# Editing a minibinder against an archaeal PTS EIIA type-2 domain-containing protein

Target: MYLKLLFSARMNISRMRMFKIILERELPELVIIIGIANFRHRIEALKEISQFLMRRKIVSKDYLRALIEREERYPTGLRISRDLAVALPHAHIRYTLKQALMVALLEHPIEFKCMGSPDKTVMVQAIIIVAVKNLERSTKILRRLGDLLSKETFSRAIWMKDSDYLLKLLTSLCSEDCQLKQSSFSES

Starting binder: MEDEEEREEEEFDEEIIKEIRQVLRRLEEEAKRGDDNPWPTEMLPILRSLLESLQRRERRRRR

Predicted starting complex, target first:
Amino acid sequence: MYLKLLFSARMNISRMRMFKIILERELPELVIIIGIANFRHRIEALKEISQFLMRRKIVSKDYLRALIEREERYPTGLRISRDLAVALPHAHIRYTLKQALMVALLEHPIEFKCMGSPDKTVMVQAIIIVAVKNLERSTKILRRLGDLLSKETFSRAIWMKDSDYLLKLLTSLCSEDCQLKQSSFSES
Amino acid sequence: MEDEEEREEEEFDEEIIKEIRQVLRRLEEEAKRGDDNPWPTEMLPILRSLLESLQRRERRRRR
């Protein structure tokens, strides 16, 4: 009996995916992607995320190198509450083929260096990728993301791994009027 | 008012605001350099908005 239980547990572990997409929403100008991930460290995470984005033709093939180089020079680990941190790795917009916002919810936190303080580290619970093609046209979405990062509702969605609610929060970044667009969608 | 959690939230806000302001200053200086700049200027709208939101939150907590 113990051997069967140990054998079964080992087989289940060997079938765990490192990175799995759980929700996706395509809007006219932005693809929103939410995944669950179990990465060992930041380089593995950046590699796996970049390969996924390249396979989906969201970013060009030099994106991985650029992403790693930029994270090493300009770390993006960011505490968003006393108990929660995220990373915001990014590369130059020239590598973006299709606009996307991706959040990888981490089953186990991993270490990133802190934004603005590379001598410090932080354990992040999510990795957020922002891929935009045109900075001027994307400024509103980017500003709304910055505001969202400060909100307790966002921190709670990450901490709880509440992917359905997180999708709602991320979708609201695209609204021209955050109060009116919901009724339009309901009637379509 | 010496609530430990409230004081820790204020210290968090002050620390993060200072760090983001320093990052923003560096990015804004680099954005002026032009075409070969590898700096992540696409982060500017995100960081500016985050800073503004944190400053509003800090002011509310001081009341």
């Amino acid at each position: 009996m113990y051997l069967k239980l140990l054998f079964s547990a080992r087989m289940n572990i060997s079938r765990m995916r490192m990175f799995k997409i759980i929700l996706e929403r395509e809007l006219p100008e932005l693809v929103i992607i939410i995944g669950i991930a179990n990465f060992r460290h930041r380089i593995e995470a950046l590699k796996e995320i970049s390969q996924f984005l390249m396979r989906r033709k969201i970013v060009s093939k030099d994106y991985l190198r650029a992403l790693i180089e930029r994270e090493e020079r300009y770390p993006t680990g960011l505490r968003i509450s006393r108990d929660l941190a995220v990373a915001l790795p990014h590369a130059h917009i020239r590598y973006t083929l299709k606009q996307a916002l991706m959040v990888a919810l981490l089953e186990h936190p991993i270490e990133f260096k802190c934004m603005g303080s590379p001598d410090k580290t932080v354990m992040v619970q999510a990795i957020i990728i922002v891929a935009v093609k045109n900075l001027e046209r994307s400024t509103k979405i980017l500003r709304r993301l910055g505001d969202l990062l400060s909100k307790e509702t966002f921190s709670r969605a990450i901490w709880m791994k509440d992917s359905d609610y997180l999708l709602k929060l991320l979708t609201s970044l695209c609204s021209e009027d955050c109060q009116l667009k919901q009724s339009s969608f309901s009637e379509s | 008012m010496e609530d430990e959690e409230e004081r820790e939230e204020e210290e968090f806000d002050e620390e993060i605001i200072k760090e983001i302001r320093q990052v923003l200053r560096r990015l804004e200086e680099e954005a002026k350099r032009g075409d070969d700049n590898p700096w992540p200027t696409e982060m500017l709208p995100i960081l500016r908005s985050l800073l503004e939101s944190l400053q509003r939150r800090e002011r509310r907590r001081r009341r």

All structures and binding effects here are model predictions, and experiments might show something different.

## Ile16→Gln and Ser49→Asn

This candidate is predicted to be tolerated, and the starting design remains the parent. In binder helix 1, Gln16 hydrogen-bonds to the backbone of target Arg79, which isoleucine only grazed. In helix 2, Asn49 takes over serine's hydrogen bonding to target Arg143 and Asp147, so either small polar side chain seems to fit.

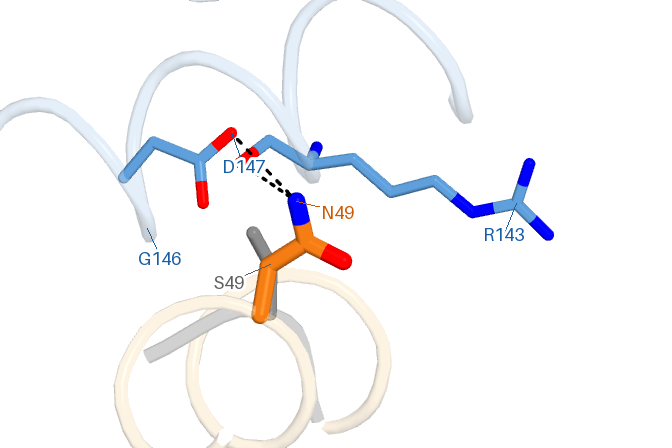
Ser49→Asn beside target Arg143, Gly146 and Asp147, with the old side chain gray, the new one orange and target residues blue. Each close-up shows one of several predicted models, with close polar atoms joined by dashes; only those that persist from model to model count as bonds in the text.

## Glu5→Lys, Glu15→Leu and Met43→Phe

With these edits the binder is predicted to bind worse, so they are dropped. Leu15 gives up a salt bridge to target Arg79, and Lys5 makes no lasting contact where glutamate brushed target Arg82. Phe43, in helix 2, meets target Leu88 and His90 as methionine did. Stripping acids from helix 1, opposite arginines, may be the cost.

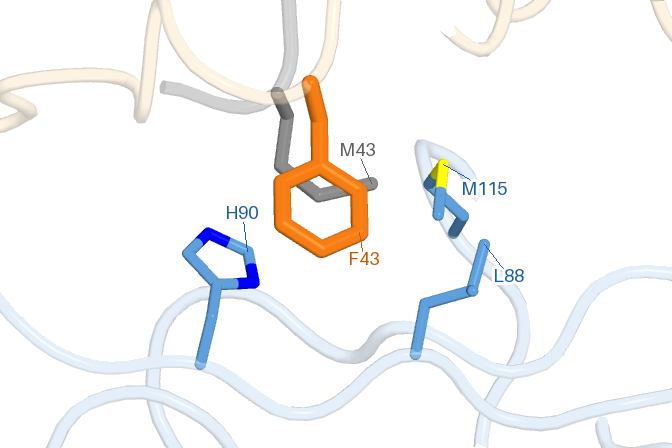
Met43→Phe with target Leu88, His90 and Met115.

## Pro38→Ser and Arg56→Met

The pair is predicted to be harmless but is not kept. At the start of helix 2, Ser38 hydrogen-bonds to target Arg70, as proline's backbone did, and touches target His92. Near the far end, Met56 loses the salt bridge to target Asp147, which therefore looks dispensable.

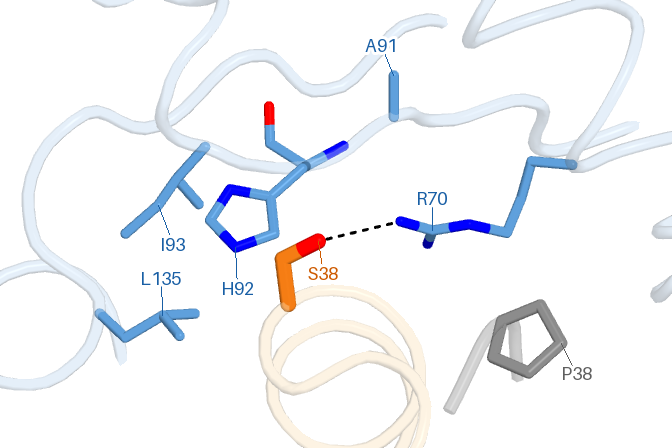
Pro38→Ser near target Arg70, His92 and Ile93, with the old binder overlaid on the new pose.

## Pro40→Phe, Ile46→Tyr and Leu54→Tyr

These helix 2 edits are predicted to be severely damaging and are discarded. Phe40 loses proline's contacts with target Arg70, Tyr74 and His90. Tyr54 adds a hydrogen bond to the backbone of target Ile80. Tyr46 reaches beyond target Leu142 to Leu88, Gly146 and Leu149. Its bulk and hydroxyl may suit that greasy site poorly, though no edit can be blamed alone.

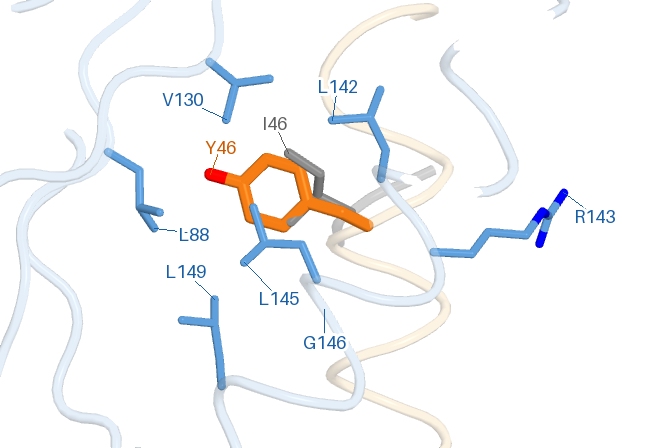
Ile46→Tyr among target Leu88, Leu142, Gly146 and Leu149.

## Glu8→Lys and Leu50→Tyr

This candidate is predicted to bind better and becomes the parent. Midway along helix 2, Tyr50 keeps leucine's contacts with target Gly146, Leu149 and Ser150. It also extends to the target strand, touching Leu78 and Ile80 and hydrogen-bonding to the Arg79 backbone. Lys8 replaces a salt bridge to target Arg82 with a like-charge encounter, so tyrosine is the likelier source of the gain.

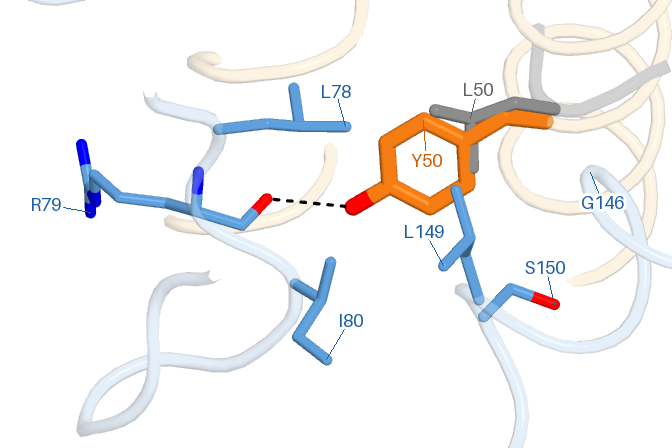
Leu50→Tyr between target Leu78, Arg79 and Ile80 and target Gly146, Leu149 and Ser150.

## Lys8→Gly, Pro38→Glu and Glu42→Leu

No clear change in binding is predicted, and the parent stands. Gly8 removes the like charge beside target Arg82, while Glu38 shifts from target Arg70 to His92 and a salt bridge with Arg94. Leu42, in helix 2, trades a salt bridge to target Arg70 for packing against His90, Val130, Leu135 and Leu142. Binder Glu5 and Glu9 lose their bridges to target Arg82, perhaps offsetting any gains.

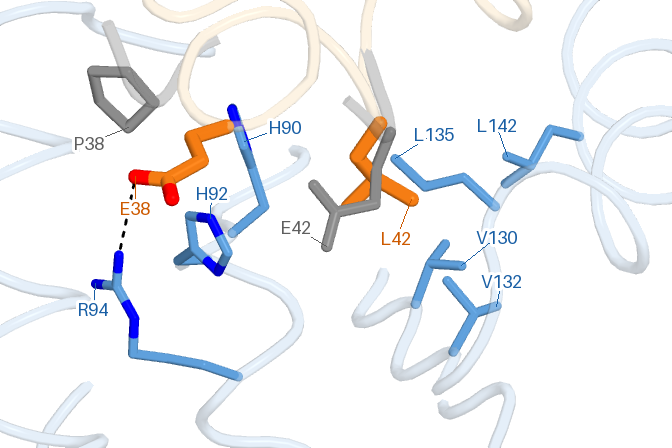
Glu42→Leu and Pro38→Glu with target His90, His92, Arg94, Val130, Leu135 and Leu142.

## Trp39→Tyr and Pro45→Leu

Together these helix 2 edits are predicted to be tolerated, leaving the parent unchanged. Tryptophan lay against target Arg70, Tyr74 and Thr76, whereas Tyr39 finds no stable partner. Leu45 adds target Thr139 to proline's contact with Leu142, which may compensate.

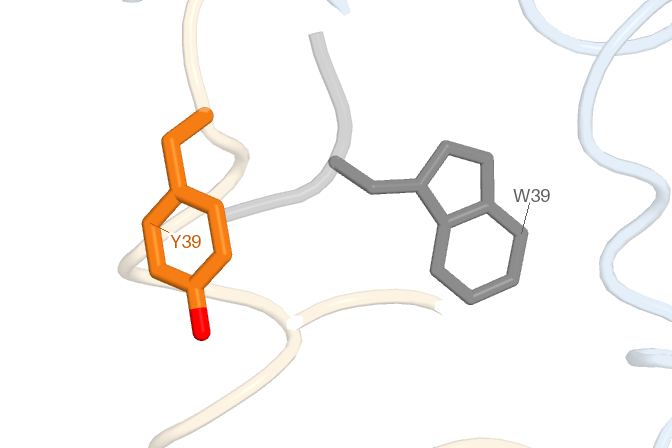
Trp39→Tyr, with the old binder overlaid on the new pose and no target residue close enough to draw.

## Thr41→Ile and Leu54→Phe

The prediction is neutral, and neither edit is retained. Along helix 2, Ile41 settles against target Leu135 and Phe54 against target Ser150, each firming up a glancing contact. Extra hydrophobic surface at these spots apparently adds little.

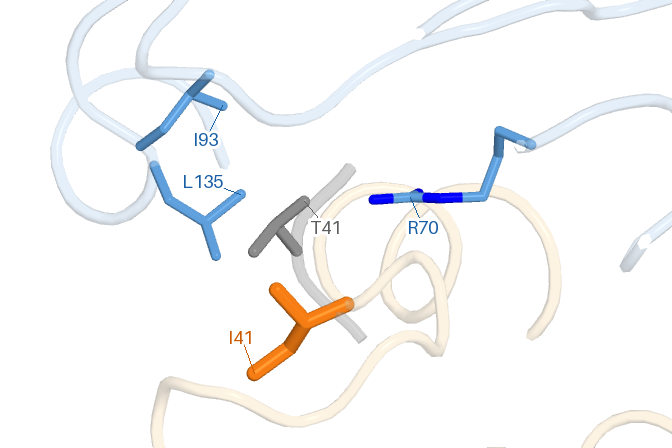
Thr41→Ile near target Arg70, Ile93 and Leu135.

## Glu15→Ser and Tyr50→Asn

This combination is predicted to be harmful and is set aside. Ser15 reduces the salt bridge with target Arg79 to a hydrogen bond. Asn50 touches and hydrogen-bonds to target Gly146 but is too short to span the gap to the strand. The result fits a need for a large side chain at binder position 50, although the lost charge could also contribute.

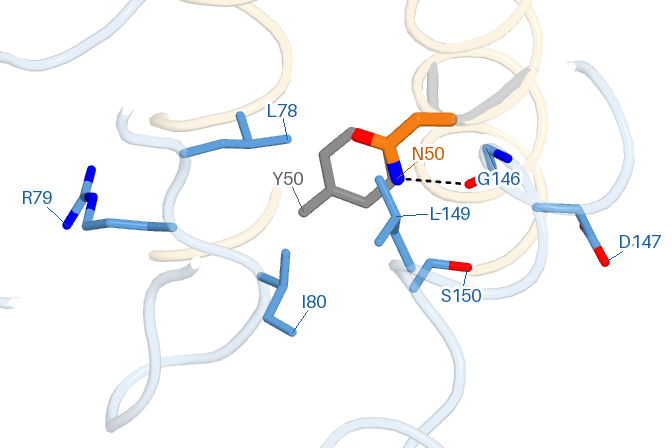
Tyr50→Asn with target Leu78, Arg79, Ile80, Gly146 and Leu149.

## Lys8→Gly, Phe12→Asp and Trp39→Tyr

The candidate is predicted to bind worse, so the parent stays. In helix 1, Phe12 covered the target from Arg79 to Arg82, while Asp12 offers only a salt bridge to Arg79. Gly8 hardly reaches target Arg82, and Tyr39 retains only target Arg70. Both of those edits appeared in tolerated candidates, which points toward the missing phenylalanine ring.

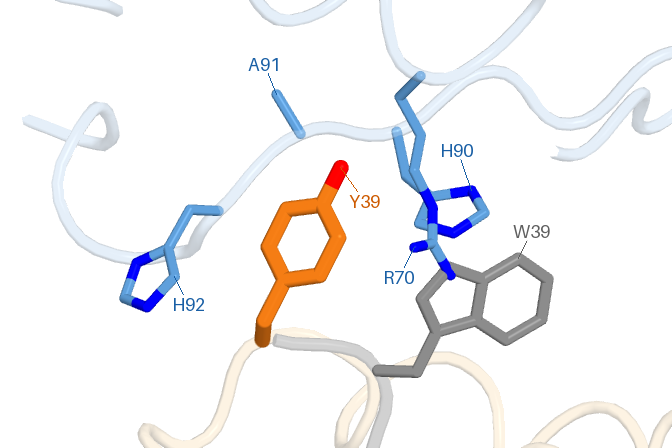
Trp39→Tyr near target Arg70, His90 and His92, with the old binder overlaid on the new pose.

## Pro40→Phe, Glu42→Ile and Pro45→Leu

These edits are predicted to be advantageous, and all pass into the new parent. Phe40 meets target Tyr74, where the parent's proline had no persistent contact. Ile42 exchanges its predecessor's salt bridge to target Arg70 for packing against His90, Val132 and Leu142, and binder Asp36 now pairs with that arginine. Leu45 spreads from target Leu142 to Thr139 and Arg143.

Covering this largely nonpolar patch plausibly helps, and removing prolines may steady helix 2. The edits seem to depend on context, since Leu45 appeared earlier in a neutral candidate and Phe40 in a severely damaging one.

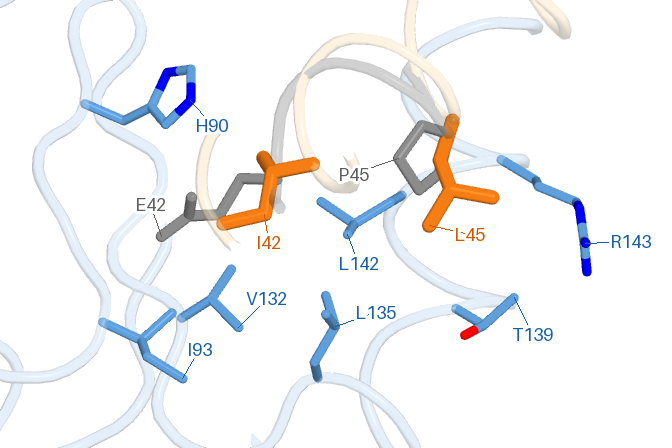
Glu42→Ile and Pro45→Leu against target His90, Val132, Thr139, Leu142 and Arg143.

## Phe12→Lys and Glu19→Asp

The predicted effect is damaging, and these helix 1 edits are dropped. Asp19 preserves the salt bridge to target Arg79. Lys12 still touches target Ser81 and Arg82 but loses Arg79 and Ile80, and binder Glu9 lets go of target Arg82. Again, a charged side chain seems a poor substitute for the ring.

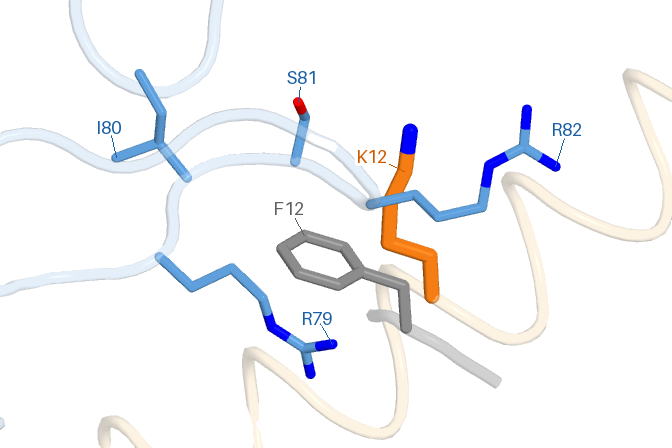
Phe12→Lys alongside target Arg79, Ile80, Ser81 and Arg82.

## Leu47→Met, Glu52→Ala and Leu54→Val

These helix 2 edits are predicted to be harmless, with no change of parent. Flexible Met47 keeps the contact with target Met115 and adds Leu78. Position 52 has no steady partner before or after, and the shorter Val54 draws back from target Ser150 at no evident cost.

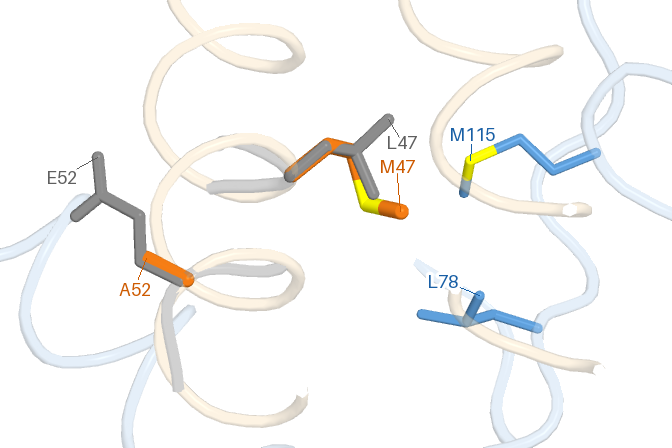
Leu47→Met and Glu52→Ala, with target Leu78 and Met115.

## Trp39→Tyr and Leu47→Met

Binding is predicted to stay about level, so the parent is retained. Its Trp39 rests against target Arg70, Tyr74, His90 and Ala91 and hydrogen-bonds to His90. Tyr39 preserves the packing and the hydrogen bond from its own backbone, suggesting that either ring serves. Met47 again adds target Leu78.

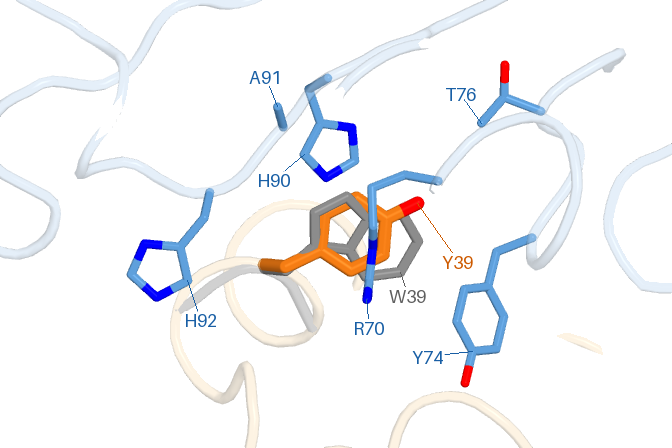
Trp39→Tyr with target Arg70, Tyr74, His90 and Ala91.

## Pro38→Asp and Trp39→Tyr

This pair is predicted to be tolerated and is not carried forward. Asp38 keeps proline's contact with target Ile93 and adds Leu135. Tyr39 holds tryptophan's packing but loses all hydrogen bonding to target His90, so the ring contacts may matter more than those bonds.

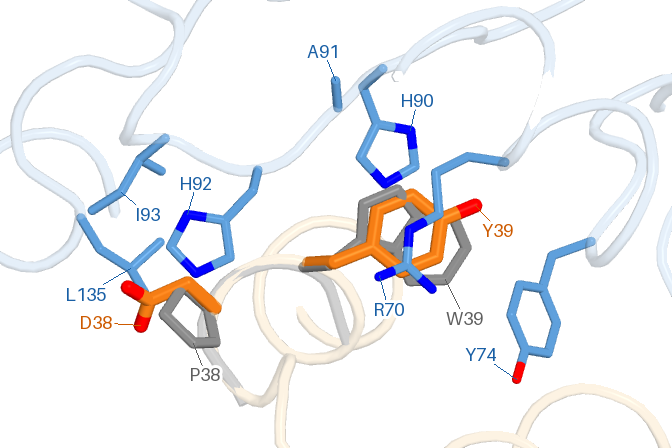
Pro38→Asp and Trp39→Tyr near target Arg70, Tyr74, His90, Ile93 and Leu135.

## Glu10→Leu and Val23→Ile

These helix 1 edits are predicted to make little difference, and the parent stands. Neither residue at position 10 engages the target consistently. Ile23 leans on target Met115 just as valine did, so the added carbon seems to bring nothing new.

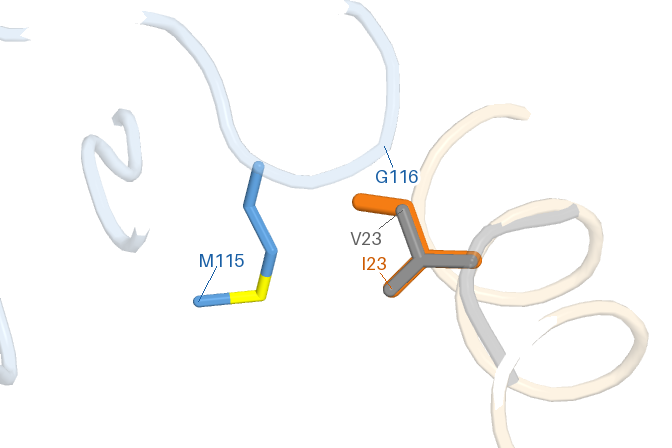
Val23→Ile beside target Met115 and Gly116.

## Trp39→Tyr, Leu45→Ile and Leu54→Val

The trio is predicted to be harmless but does not replace the parent. Tyr39 loses target Ala91 while staying against Arg70, Tyr74 and His90. Ile45 loses target Thr139 but holds Leu142 and Arg143, and Val54 only skims target Ser150. Modest trimming seems acceptable when most of the packing survives.

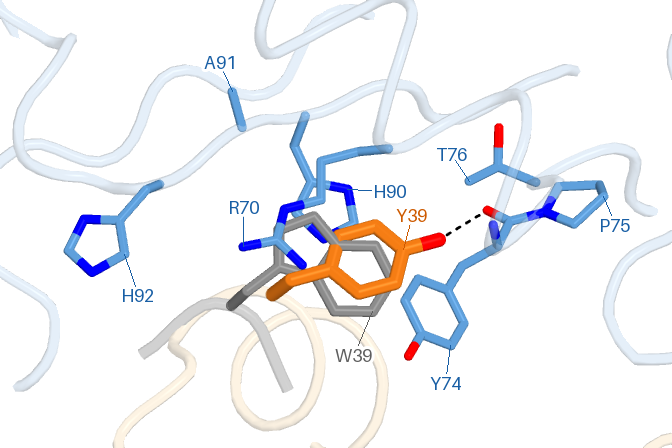
Trp39→Tyr with target Arg70, Tyr74, His90 and Ala91.

## The final design

The best design carries Glu8→Lys, Pro40→Phe, Glu42→Ile, Pro45→Leu and Leu50→Tyr. It is predicted to bind far better than the starting design, with a confidently modelled interface.

Final binder: MEDEEERKEEEFDEEIIKEIRQVLRRLEEEAKRGDDNPWFTIMLLILRSYLESLQRRERRRRR

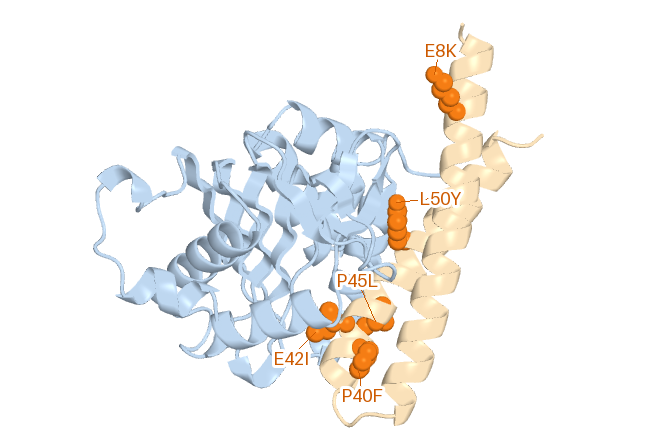
The final complex, with the target pale blue, the binder pale orange and side chains that differ from the start as orange spheres.

## What this target wants

The predictions favor a hydrophobic face on binder helix 2, with aliphatic side chains at 42, 45 and 46 around target Leu142. They favor tyrosine at 50, linking the target helix at Gly146 to the strand at Leu78 to Ile80. An aromatic ring at 39 and a small polar residue at 49 also fit. On helix 1, they favor Phe12 over target Arg79 to Arg82, with acids such as Glu9, Glu15 and Glu19 facing those arginines.

Binder positions 8, 38, 47 and 54 look more permissive. Because edits came in groups, the cautions are inferences: avoid a charge at 12, a short polar residue at 50, loss of the acid at 15 and, tentatively, a bulky ring at 46.